A largely greasy, helical surface poses a particular problem for a binder: nearly every contact must come from shape and hydrophobic fit, with few polar groups to fix the register. The target here is the SMODS and SLOG-associating 2TM effector domain-containing protein from Motiliproteus, whose name refers to two transmembrane segments. Its site runs along helices lined with leucine, isoleucine and valine, broken by the aromatic residues Trp43, Tyr70, Phe71 and Tyr78. Charge gathers at the edges, with Lys38 at one and Glu85, Asp86 and Glu89 at another.

Target sequence: MNQHLSAFLKSEYQRNYRRFEDHYTKGESANNALKQAKASRIWIVGVLALLFSMHSEFYLGVGAGLIGAYFYQIVSAYMKRAQAEDVVEEVERWFKSKGVILQGKTAFLKDDDQLENPVDLFQDRIYQ

The binder is an 88-residue minibinder. Its helix 1 lays small and aliphatic side chains along the target's Leu50, Leu51 and Ala64, while its helix 2 runs from Arg39, near the target's acidic patch, to Phe57 and Ile61 at the far end.

Starting binder sequence: SKKLKKAAENVKDVLKIMADLLKKILDKKVKAGKISKKRAAKAKAVFDEDVQPILNFVDEIVKEDEEEEEEEEEEEEEEEEEEEEEDN

Folding the sequences together gives this model.
Amino acid sequence: MNQHLSAFLKSEYQRNYRRFEDHYTKGESANNALKQAKASRIWIVGVLALLFSMHSEFYLGVGAGLIGAYFYQIVSAYMKRAQAEDVVEEVERWFKSKGVILQGKTAFLKDDDQLENPVDLFQDRIYQ
Amino acid sequence: SKKLKKAAENVKDVLKIMADLLKKILDKKVKAGKISKKRAAKAKAVFDEDVQPILNFVDEIVKEDEEEEEEEEEEEEEEEEEEEEEDN
């Protein structure tokens, strides 16, 4: 089980894994933000405030603000998730072309058919 | 009521203003090269899909109000008919 990666590419493996991990985390965070925003149904409060605006201009401002915040959260979270997923997929393809398969955040050598022997890309012993 | 219908129109106007603002923001990002045209279109589609539950909620409130007004008018007509029968 003493399989090795090229020491010539050590910095590239480590840099790409940091990039992958950063965007993987951003994607999960954005996905959770999207789910939380939709589950909150804060837009219901905003709509009720807008309907109550016939009593005060203050409720018009509050209602528009709540609906605006709701949609900002939804669209912003969607865009962040999509961008992060594009980067993760790009980096996964780079690793595959260099003999490494990513399952979740765990790296395996491509020759590990059963994905039983995870590798730590930051350990010097895996590089020659 | 007429006041409730007017308030419902205000909700729809707010949503239209937000749709127009989103389009302007997305167009600026596409022009700046920060997002593709395809991604901008999908973000707009996500917004449009999320608007529909809001419109449905508003329409339901207005519909329930109209049904309550119709029930009140029917009850008033029945009371007037009963009073006329008593005067006979």
């Amino acid at each position: 089980m003493n399989q090795h990666l090229s020491a010539f590419l050590k910095s590239e493996y480590q840099r790409n894994y940091r990039r992958f991990e950063d965007h993987y985390t951003k994607g999960e965070s954005a996905n959770n933000a999207l789910k939380q925003a939709k589950a909150s149904r804060i837009w219901i409060v905003g709509v009720l405030a807008l309907l109550f605006s016939m009593h005060s201009e203050f409720y018009l401002g509050v209602g528009a603000g709540l609906i605006g915040a709701y949609f900002y959260q939804i669209v912003s979270a969607y865009m962040k998730r999509a961008q992060a997923e594009d980067v993760v997929e790009e980096v996964e393809r780079w690793f595959k072309s260099k003999g490494v398969i990513l399952q979740g955040k765990t790296a395996f050598l491509k020759d590990d058919d059963q994905l039983e022997n995870p590798v730590d890309l930051f350990q010097d012993r895996i590089y020659q | 009521s007429k006041k409730l219908k007017k308030a419902a129109e205000n909700v729809k106007d707010v949503l239209k203003i937000m749709a127009d603002l989103l389009k302007k923001i997305l167009d600026k990002k596409v022009k700046a090269g920060k997002i593709s045209k395809k991604r901008a279109a999908k973000a707009k589609a996500v917004f449009d899909e999320d608007v529909q539950p809001i419109l449905n909620f508003v329409d339901e409130i207005v519909k329930e109000d109209e049904e309550e007004e119709e029930e009140e008018e029917e009850e008033e007509e029945e009371e007037e008919e009963e009073e006329e029968e008593e005067d006979n």

Everything said here about structure or binding comes from computation; none of it has been measured. Each variant is compared with the best design so far, and replaces it only by scoring above it.

### Positions 10 and 39: alanine and isoleucine

This variant puts alanine in place of Asn10 and isoleucine in place of Arg39. It scores about level with the starting design, which stays the best design so far. Asn10, on helix 1, only grazes the target's Ser53, and Ala10 has no steady contact. Arg39, on helix 2, lies against the target's Met79 and Ala82 and forms a salt bridge with Asp86; Ile39 gives up that charge pairing and rests on Ala82 and Gln83. Perhaps the greasy contact offsets the lost salt bridge, but the paired mutations cannot settle it.

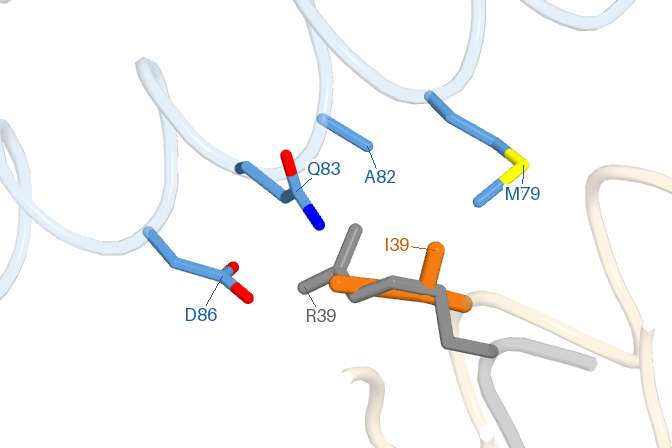
Isoleucine in place of the binder's Arg39 (old side chain gray, new one orange), with the target's Met79, Ala82, Gln83 and Asp86 in blue. The close-ups each come from a single predicted structure, whose polar contacts are dashed; the description keeps to bonds found in a majority of the models.

### Position 42: histidine

Here histidine takes the place of Lys42, and predicted affinity is essentially unchanged. The best design so far keeps its lysine. Lys42, on helix 2, packs against the target's Tyr78. His42 stays on the same tyrosine and adds a hydrogen bond to it, yet the extra polar contact brings no visible gain.

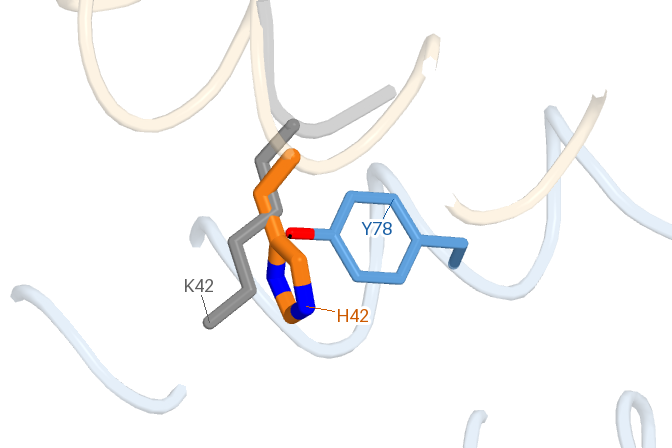
Histidine in place of the binder's Lys42, beside the target's Tyr78.

### Position 57: leucine

With leucine in place of Phe57, the variant scores below the best design so far, which is retained. Phe57, late in helix 2, fills a hydrophobic pocket formed by the target's Trp43, Ile44, Val47 and Leu48. For Leu57 the model finds no binding arrangement it trusts, so its contacts are unknown. A likely reason is that leucine, smaller and not aromatic, fills this pocket less well.

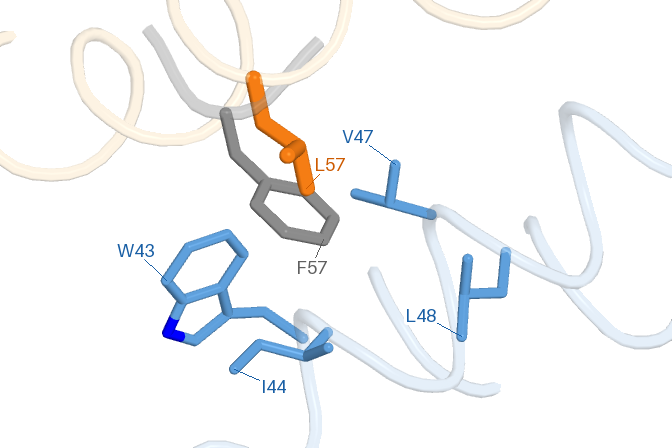
Leucine in place of the binder's Phe57, near the target's Trp43, Ile44, Val47 and Leu48.

### Positions 4 and 15: methionine and phenylalanine

Methionine in place of Leu4 is combined with phenylalanine in place of Leu15, both on helix 1. Predicted affinity is lower, and both leucines stay. They touch the target only lightly, Leu4 at Leu51 and Leu15 at Ile67 and Phe71. The variant yields no reliable pose, and nothing in these slight contacts explains the drop or says which mutation causes it.

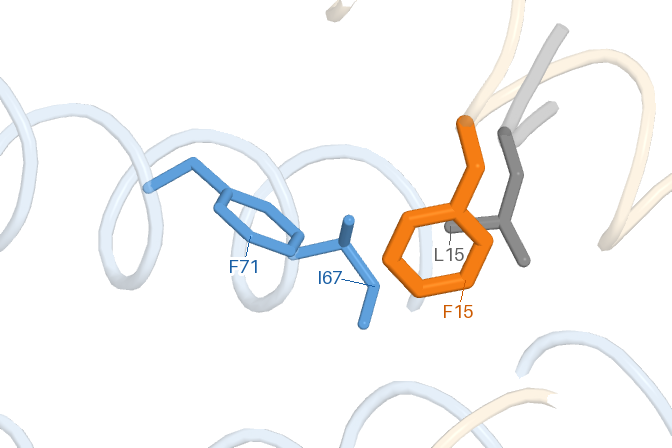
Phenylalanine in place of the binder's Leu15, with the target's Ile67 and Phe71.

### Position 54: methionine

Methionine in place of Ile54 scores on a par with the best design so far, which is not replaced. Ile54, on helix 2, sits between the target's Trp43 and Phe71. Met54 keeps both contacts and reaches Tyr70 as well, while helix 1 loses a few contacts: Val14 with Ala64, Met18 with Gly68 and Leu22 with Val75. Another flexible hydrophobic side chain seems tolerated here, with gains and losses roughly cancelling.

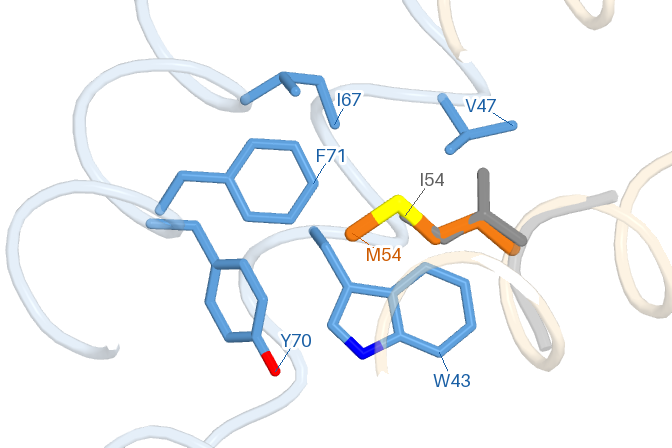
Methionine in place of the binder's Ile54, among the target's Trp43, Val47, Ile67, Tyr70 and Phe71.

### Position 54: glutamate

At the same position, glutamate now takes the place of Ile54. The variant scores below the best design so far, so isoleucine remains. The model offers no dependable pose for it. The probable cause is the cost of placing a negative charge against the greasy faces of the target's Trp43 and Phe71, where Ile54 packs.

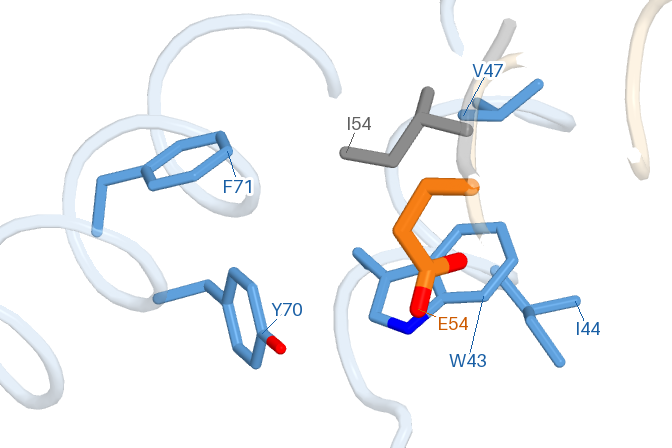
Glutamate in place of the binder's Ile54, laid onto the earlier design's pose, with the target's Trp43, Ile44, Val47, Tyr70 and Phe71.

### Positions 46 and 54: phenylalanine and threonine

Phenylalanine in place of Val46 comes together with threonine in place of Ile54. Predicted affinity falls, and the best design so far is unaltered. Val46 packs on the target's Tyr78, and Ile54 on Trp43 and Phe71; neither replacement can be placed with confidence. Threonine is smaller and more polar than isoleucine, which may hurt, but the larger Phe46 could equally be to blame.

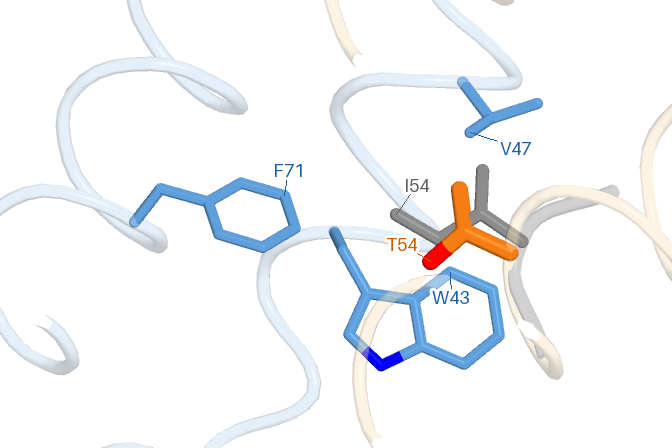
Threonine in place of the binder's Ile54, with the target's Trp43, Val47 and Phe71.

### Positions 39 and 61: tyrosine and tryptophan

This variant carries tyrosine in place of Arg39 and tryptophan in place of Ile61. It scores far below the best design so far, which keeps both original residues. Arg39 pairs with the target's Asp86, and Ile61, near the end of helix 2, packs on Leu51. No credible pose emerges for the variant. The bulk of tryptophan may be too much beside Leu51, though the two mutations cannot be separated.

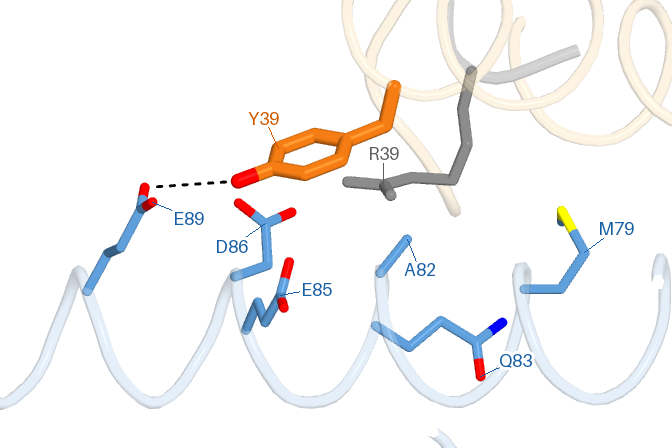
Tyrosine in place of the binder's Arg39, near the target's Met79, Ala82, Gln83, Glu85, Asp86 and Glu89.

### Position 11: tyrosine

Tyrosine in place of Val11 makes predicted affinity much lower, and valine stays. Val11 lies on helix 1 against the target's Leu50. The model has no trusted placement for Tyr11. Its far larger, partly polar side chain probably does not fit where a compact valine does.

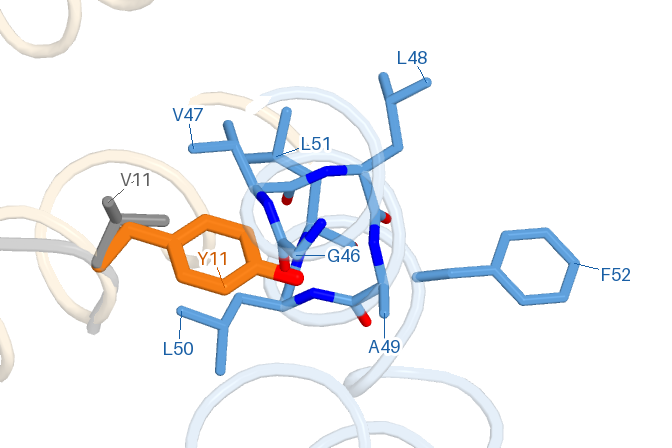
Tyrosine in place of the binder's Val11, laid onto the earlier design's pose, with the target's stretch from Gly46 to Phe52.

### Position 61: valine

Valine in place of Ile61 removes a single methylene group. Even so, the variant scores below the best design so far, which holds its isoleucine. Ile61 packs on the target's Leu51, whereas Val61 comes with no firm predicted pose. The shorter side chain may fill the space beside Leu51 less completely.

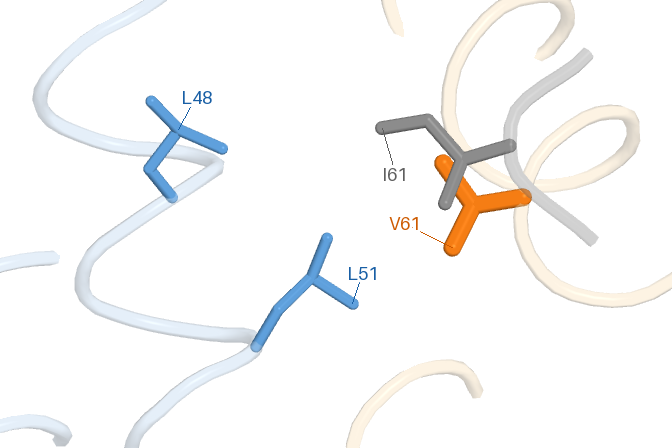
Valine in place of the binder's Ile61, near the target's Leu48 and Leu51.

### Positions 47 and 57: asparagine and isoleucine

Asparagine in place of Phe47 joins isoleucine in place of Phe57. Predicted affinity drops sharply, and the best design so far retains both phenylalanines. Phe47 packs on the target's Phe71, and Phe57 fills the pocket around Trp43. With both aromatic rings gone, the model cannot commit to a pose. Lost aromatic bulk is a plausible cause, but the share owed to each position is unknown.

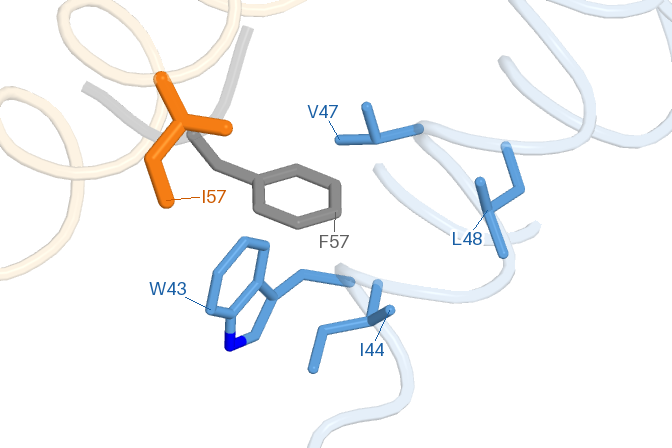
Isoleucine in place of the binder's Phe57, with the target's Trp43, Ile44, Val47 and Leu48.

### Position 7: isoleucine

Isoleucine in place of Ala7 adds hydrophobic bulk on helix 1. The variant scores below the best design so far, and alanine is kept. Ala7 rests directly on the target's Leu51, while Ile7 has no well-defined pose. There is probably too little room for a larger side chain at this close approach.

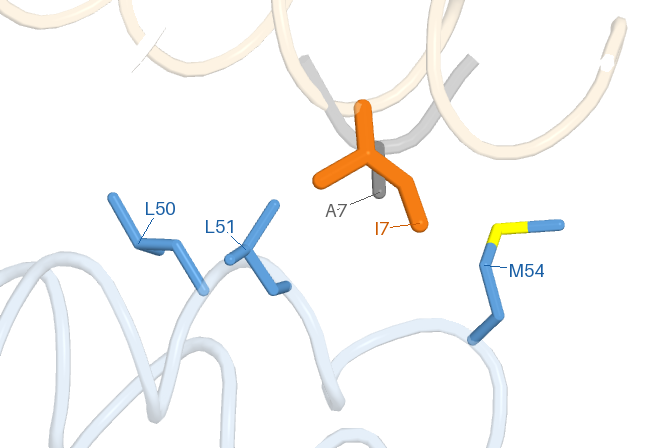
Isoleucine in place of the binder's Ala7, near the target's Leu50, Leu51 and Met54.

### Position 53: phenylalanine

Phenylalanine in place of Pro53, on helix 2, lowers predicted affinity, so proline stays. Pro53 makes only marginal contact with the target's Trp43. An added ring might have been expected to stack there, but the model gives no convincing arrangement, and the contacts do not explain the loss.

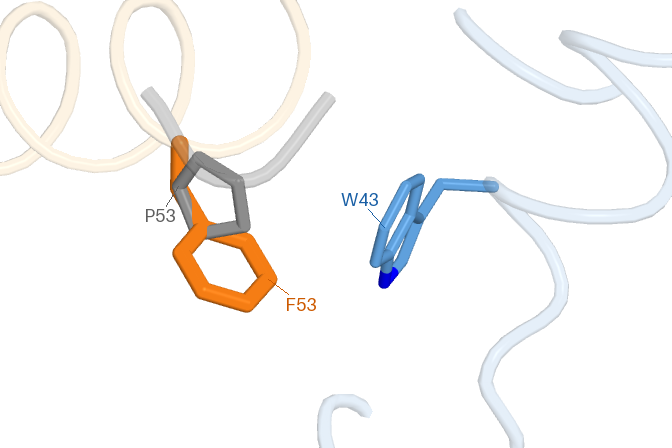
Phenylalanine in place of the binder's Pro53, beside the target's Trp43.

### Position 42: aspartate

Aspartate in place of Lys42 returns to the residue facing the target's Tyr78. Predicted affinity is higher, and this variant becomes the best design so far. Oddly, contact shrinks: Lys42 packs on Tyr78, whereas Asp42 merely brushes it. The smaller side chain may relieve crowding, but the contacts alone do not account for the gain.

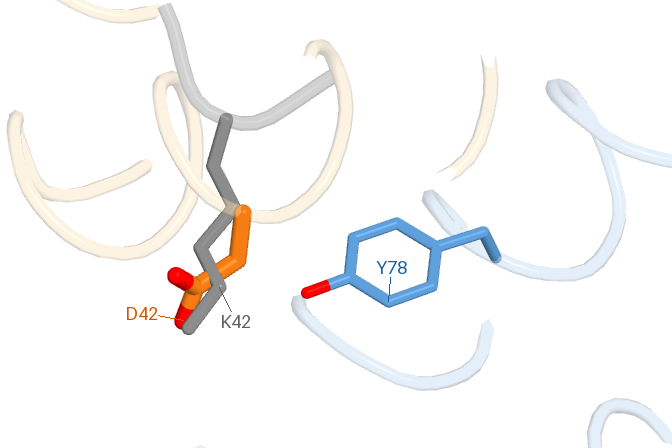
Aspartate in place of the binder's Lys42, beside the target's Tyr78.

### Position 18: histidine

Now carrying Asp42, the design receives histidine in place of Met18 on helix 1. It scores above its predecessor and becomes the best design so far. Met18 packs on the target's Ile67 and Gly68. His18 keeps both, adds Ala64, and its side chain hydrogen-bonds to the backbone of Ala64 and Gly68. Those polar contacts, gained without losing the packing, are the likely source of the improvement.

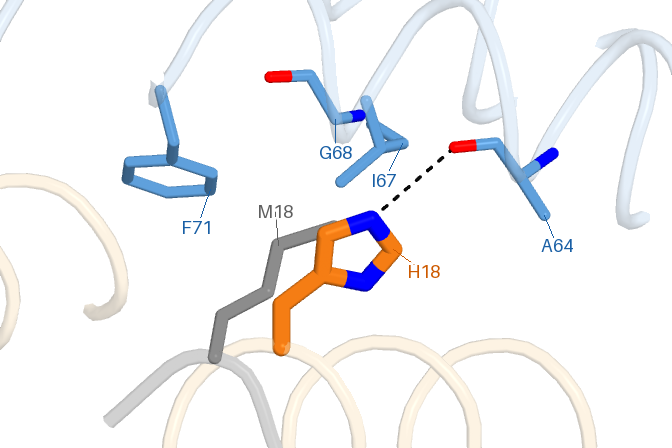
Histidine in place of the binder's Met18, with the target's Ala64, Ile67, Gly68 and Phe71.

### Positions 39 and 54: lysine and methionine

Lysine in place of Arg39 is paired with methionine in place of Ile54. The variant scores below the best design so far, which is left as it was. Lys39 preserves the salt bridge with the target's Asp86 but loses Met79. Met54 gains Val47 and Tyr70, and the binder's Asp50 picks up a hydrogen bond to Tyr70, while Val51 lets go of Phe71. Since methionine alone was neutral in the earlier design, the lysine or the combination is suspect, but this is not isolated.

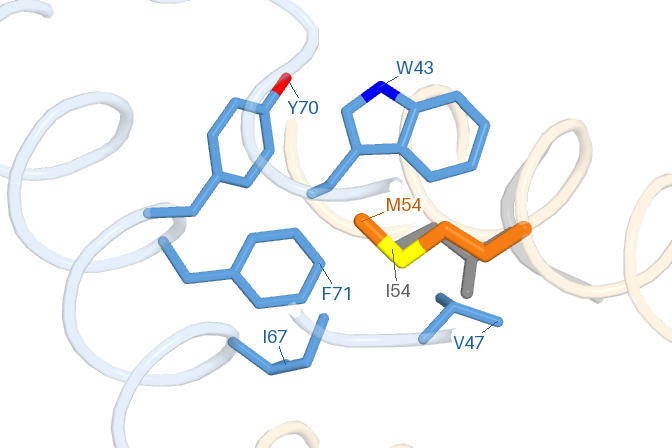
Methionine in place of the binder's Ile54, with the target's Trp43, Val47, Ile67, Tyr70 and Phe71.

### Positions 39 and 43: leucine and aspartate

Here leucine replaces Arg39 and aspartate stands in place of Ala43. Predicted affinity is lower, and neither mutation is kept. Leu39 has only loose contact with the target's Tyr78, Met79, Ala82 and Gln83, and the salt bridge with Asp86 is gone. Asp43 still packs on Tyr78, as Ala43 does. The lost charge pairing may matter, though a new acid near an acidic patch could also contribute.

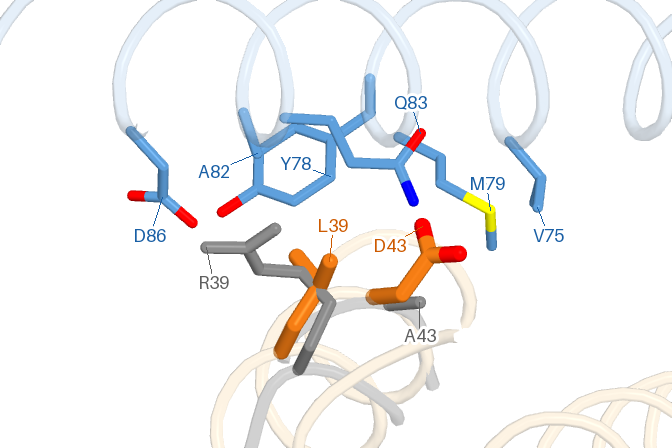
Leucine in place of the binder's Arg39 and aspartate in place of Ala43, with the target's Val75, Tyr78, Met79, Ala82, Gln83 and Asp86.

### Positions 43 and 50: leucine and lysine

Leucine in place of Ala43 is joined by lysine in place of Asp50, both on helix 2. Predicted affinity is far higher, and the pair enters the best design so far. Ala43 touches only the target's Tyr78; Leu43 spans Val75, Tyr78 and Met79. Asp50 has faint contacts around Phe71, whereas Lys50 packs on Lys38, Tyr70 and Phe71. Arg39 also gains a salt bridge with Glu85 and a hydrogen bond from its backbone to Tyr78. Greater hydrophobic reach at 43 is a reasonable part of the explanation, but the two mutations are never tested apart.

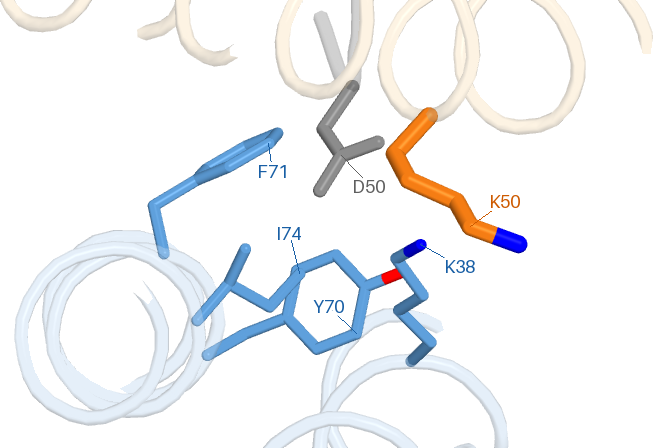
Lysine in place of the binder's Asp50, near the target's Lys38, Tyr70, Phe71 and Ile74.

### Position 42: glycine

Glycine in place of Asp42 strips away the side chain facing the target's Tyr78. The variant scores about the same, and the best design so far keeps its aspartate. In this context Asp42 packs on Tyr78 and hydrogen-bonds to it; Gly42 scarcely meets it, though the backbone of Leu43 now forms a hydrogen bond to the same tyrosine. That replacement may compensate for what is lost.

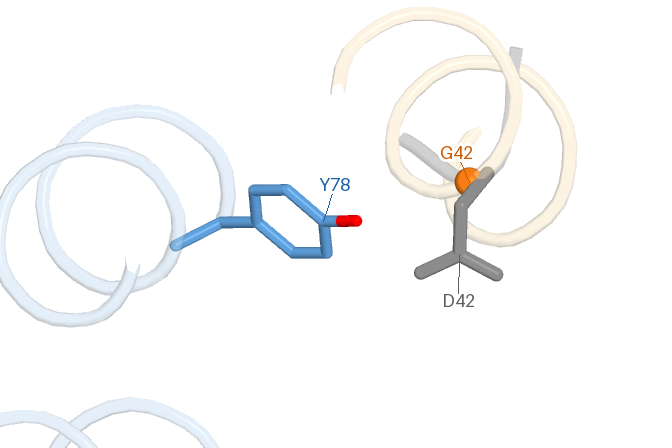
Glycine in place of the binder's Asp42, beside the target's Tyr78.

### The final design

The overall best design carries His18, Asp42, Leu43 and Lys50, and its predicted affinity is far higher than that of the starting design.

Final binder sequence: SKKLKKAAENVKDVLKIHADLLKKILDKKVKAGKISKKRAADLKAVFDEKVQPILNFVDEIVKEDEEEEEEEEEEEEEEEEEEEEEDN

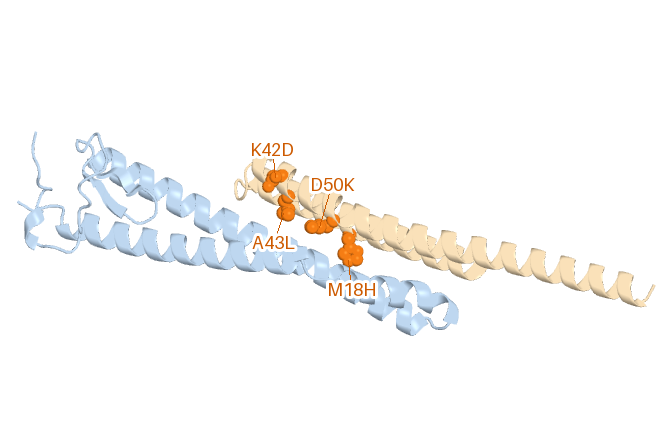
The whole final complex, with the target pale blue, the binder pale orange, and the side chains that differ from the start shown as orange spheres.

### What this target wants from a binder

The predictions favor a binder that matches the greasy surface closely and spends its polar groups sparingly. On helix 1, small residues suit the tight approach: alanine at 7 against the target's Leu51, and valine at 11 against Leu50. Larger replacements score worse at both. Histidine at 18 is favored over methionine, combining packing with hydrogen bonds to the target's backbone.

On helix 2, phenylalanine at 57 is the preferred filling for the pocket around Trp43; leucine alone scores worse, and isoleucine fails alongside a change at 47. Phenylalanine at 47 probably helps against Phe71, though it is tested only in that pair. Position 54 wants a hydrophobic side chain: isoleucine or methionine serves, while glutamate does not. Isoleucine at 61 is favored over valine, and proline at 53 over phenylalanine.

Near Tyr78, a small residue at 42, aspartate or glycine, scores better than lysine or histidine. Leucine at 43 and lysine at 50 are strongly favored as a pair, with their separate shares unknown. Arginine at 39 suits the acidic patch of Glu85, Asp86 and Glu89, but the evidence is mixed: every change there comes with another mutation, and isoleucine once held level. What the predictions advise against is charge buried against Trp43 and Phe71, extra bulk where helix 1 sits close, and trimming the side chains that fill the pockets.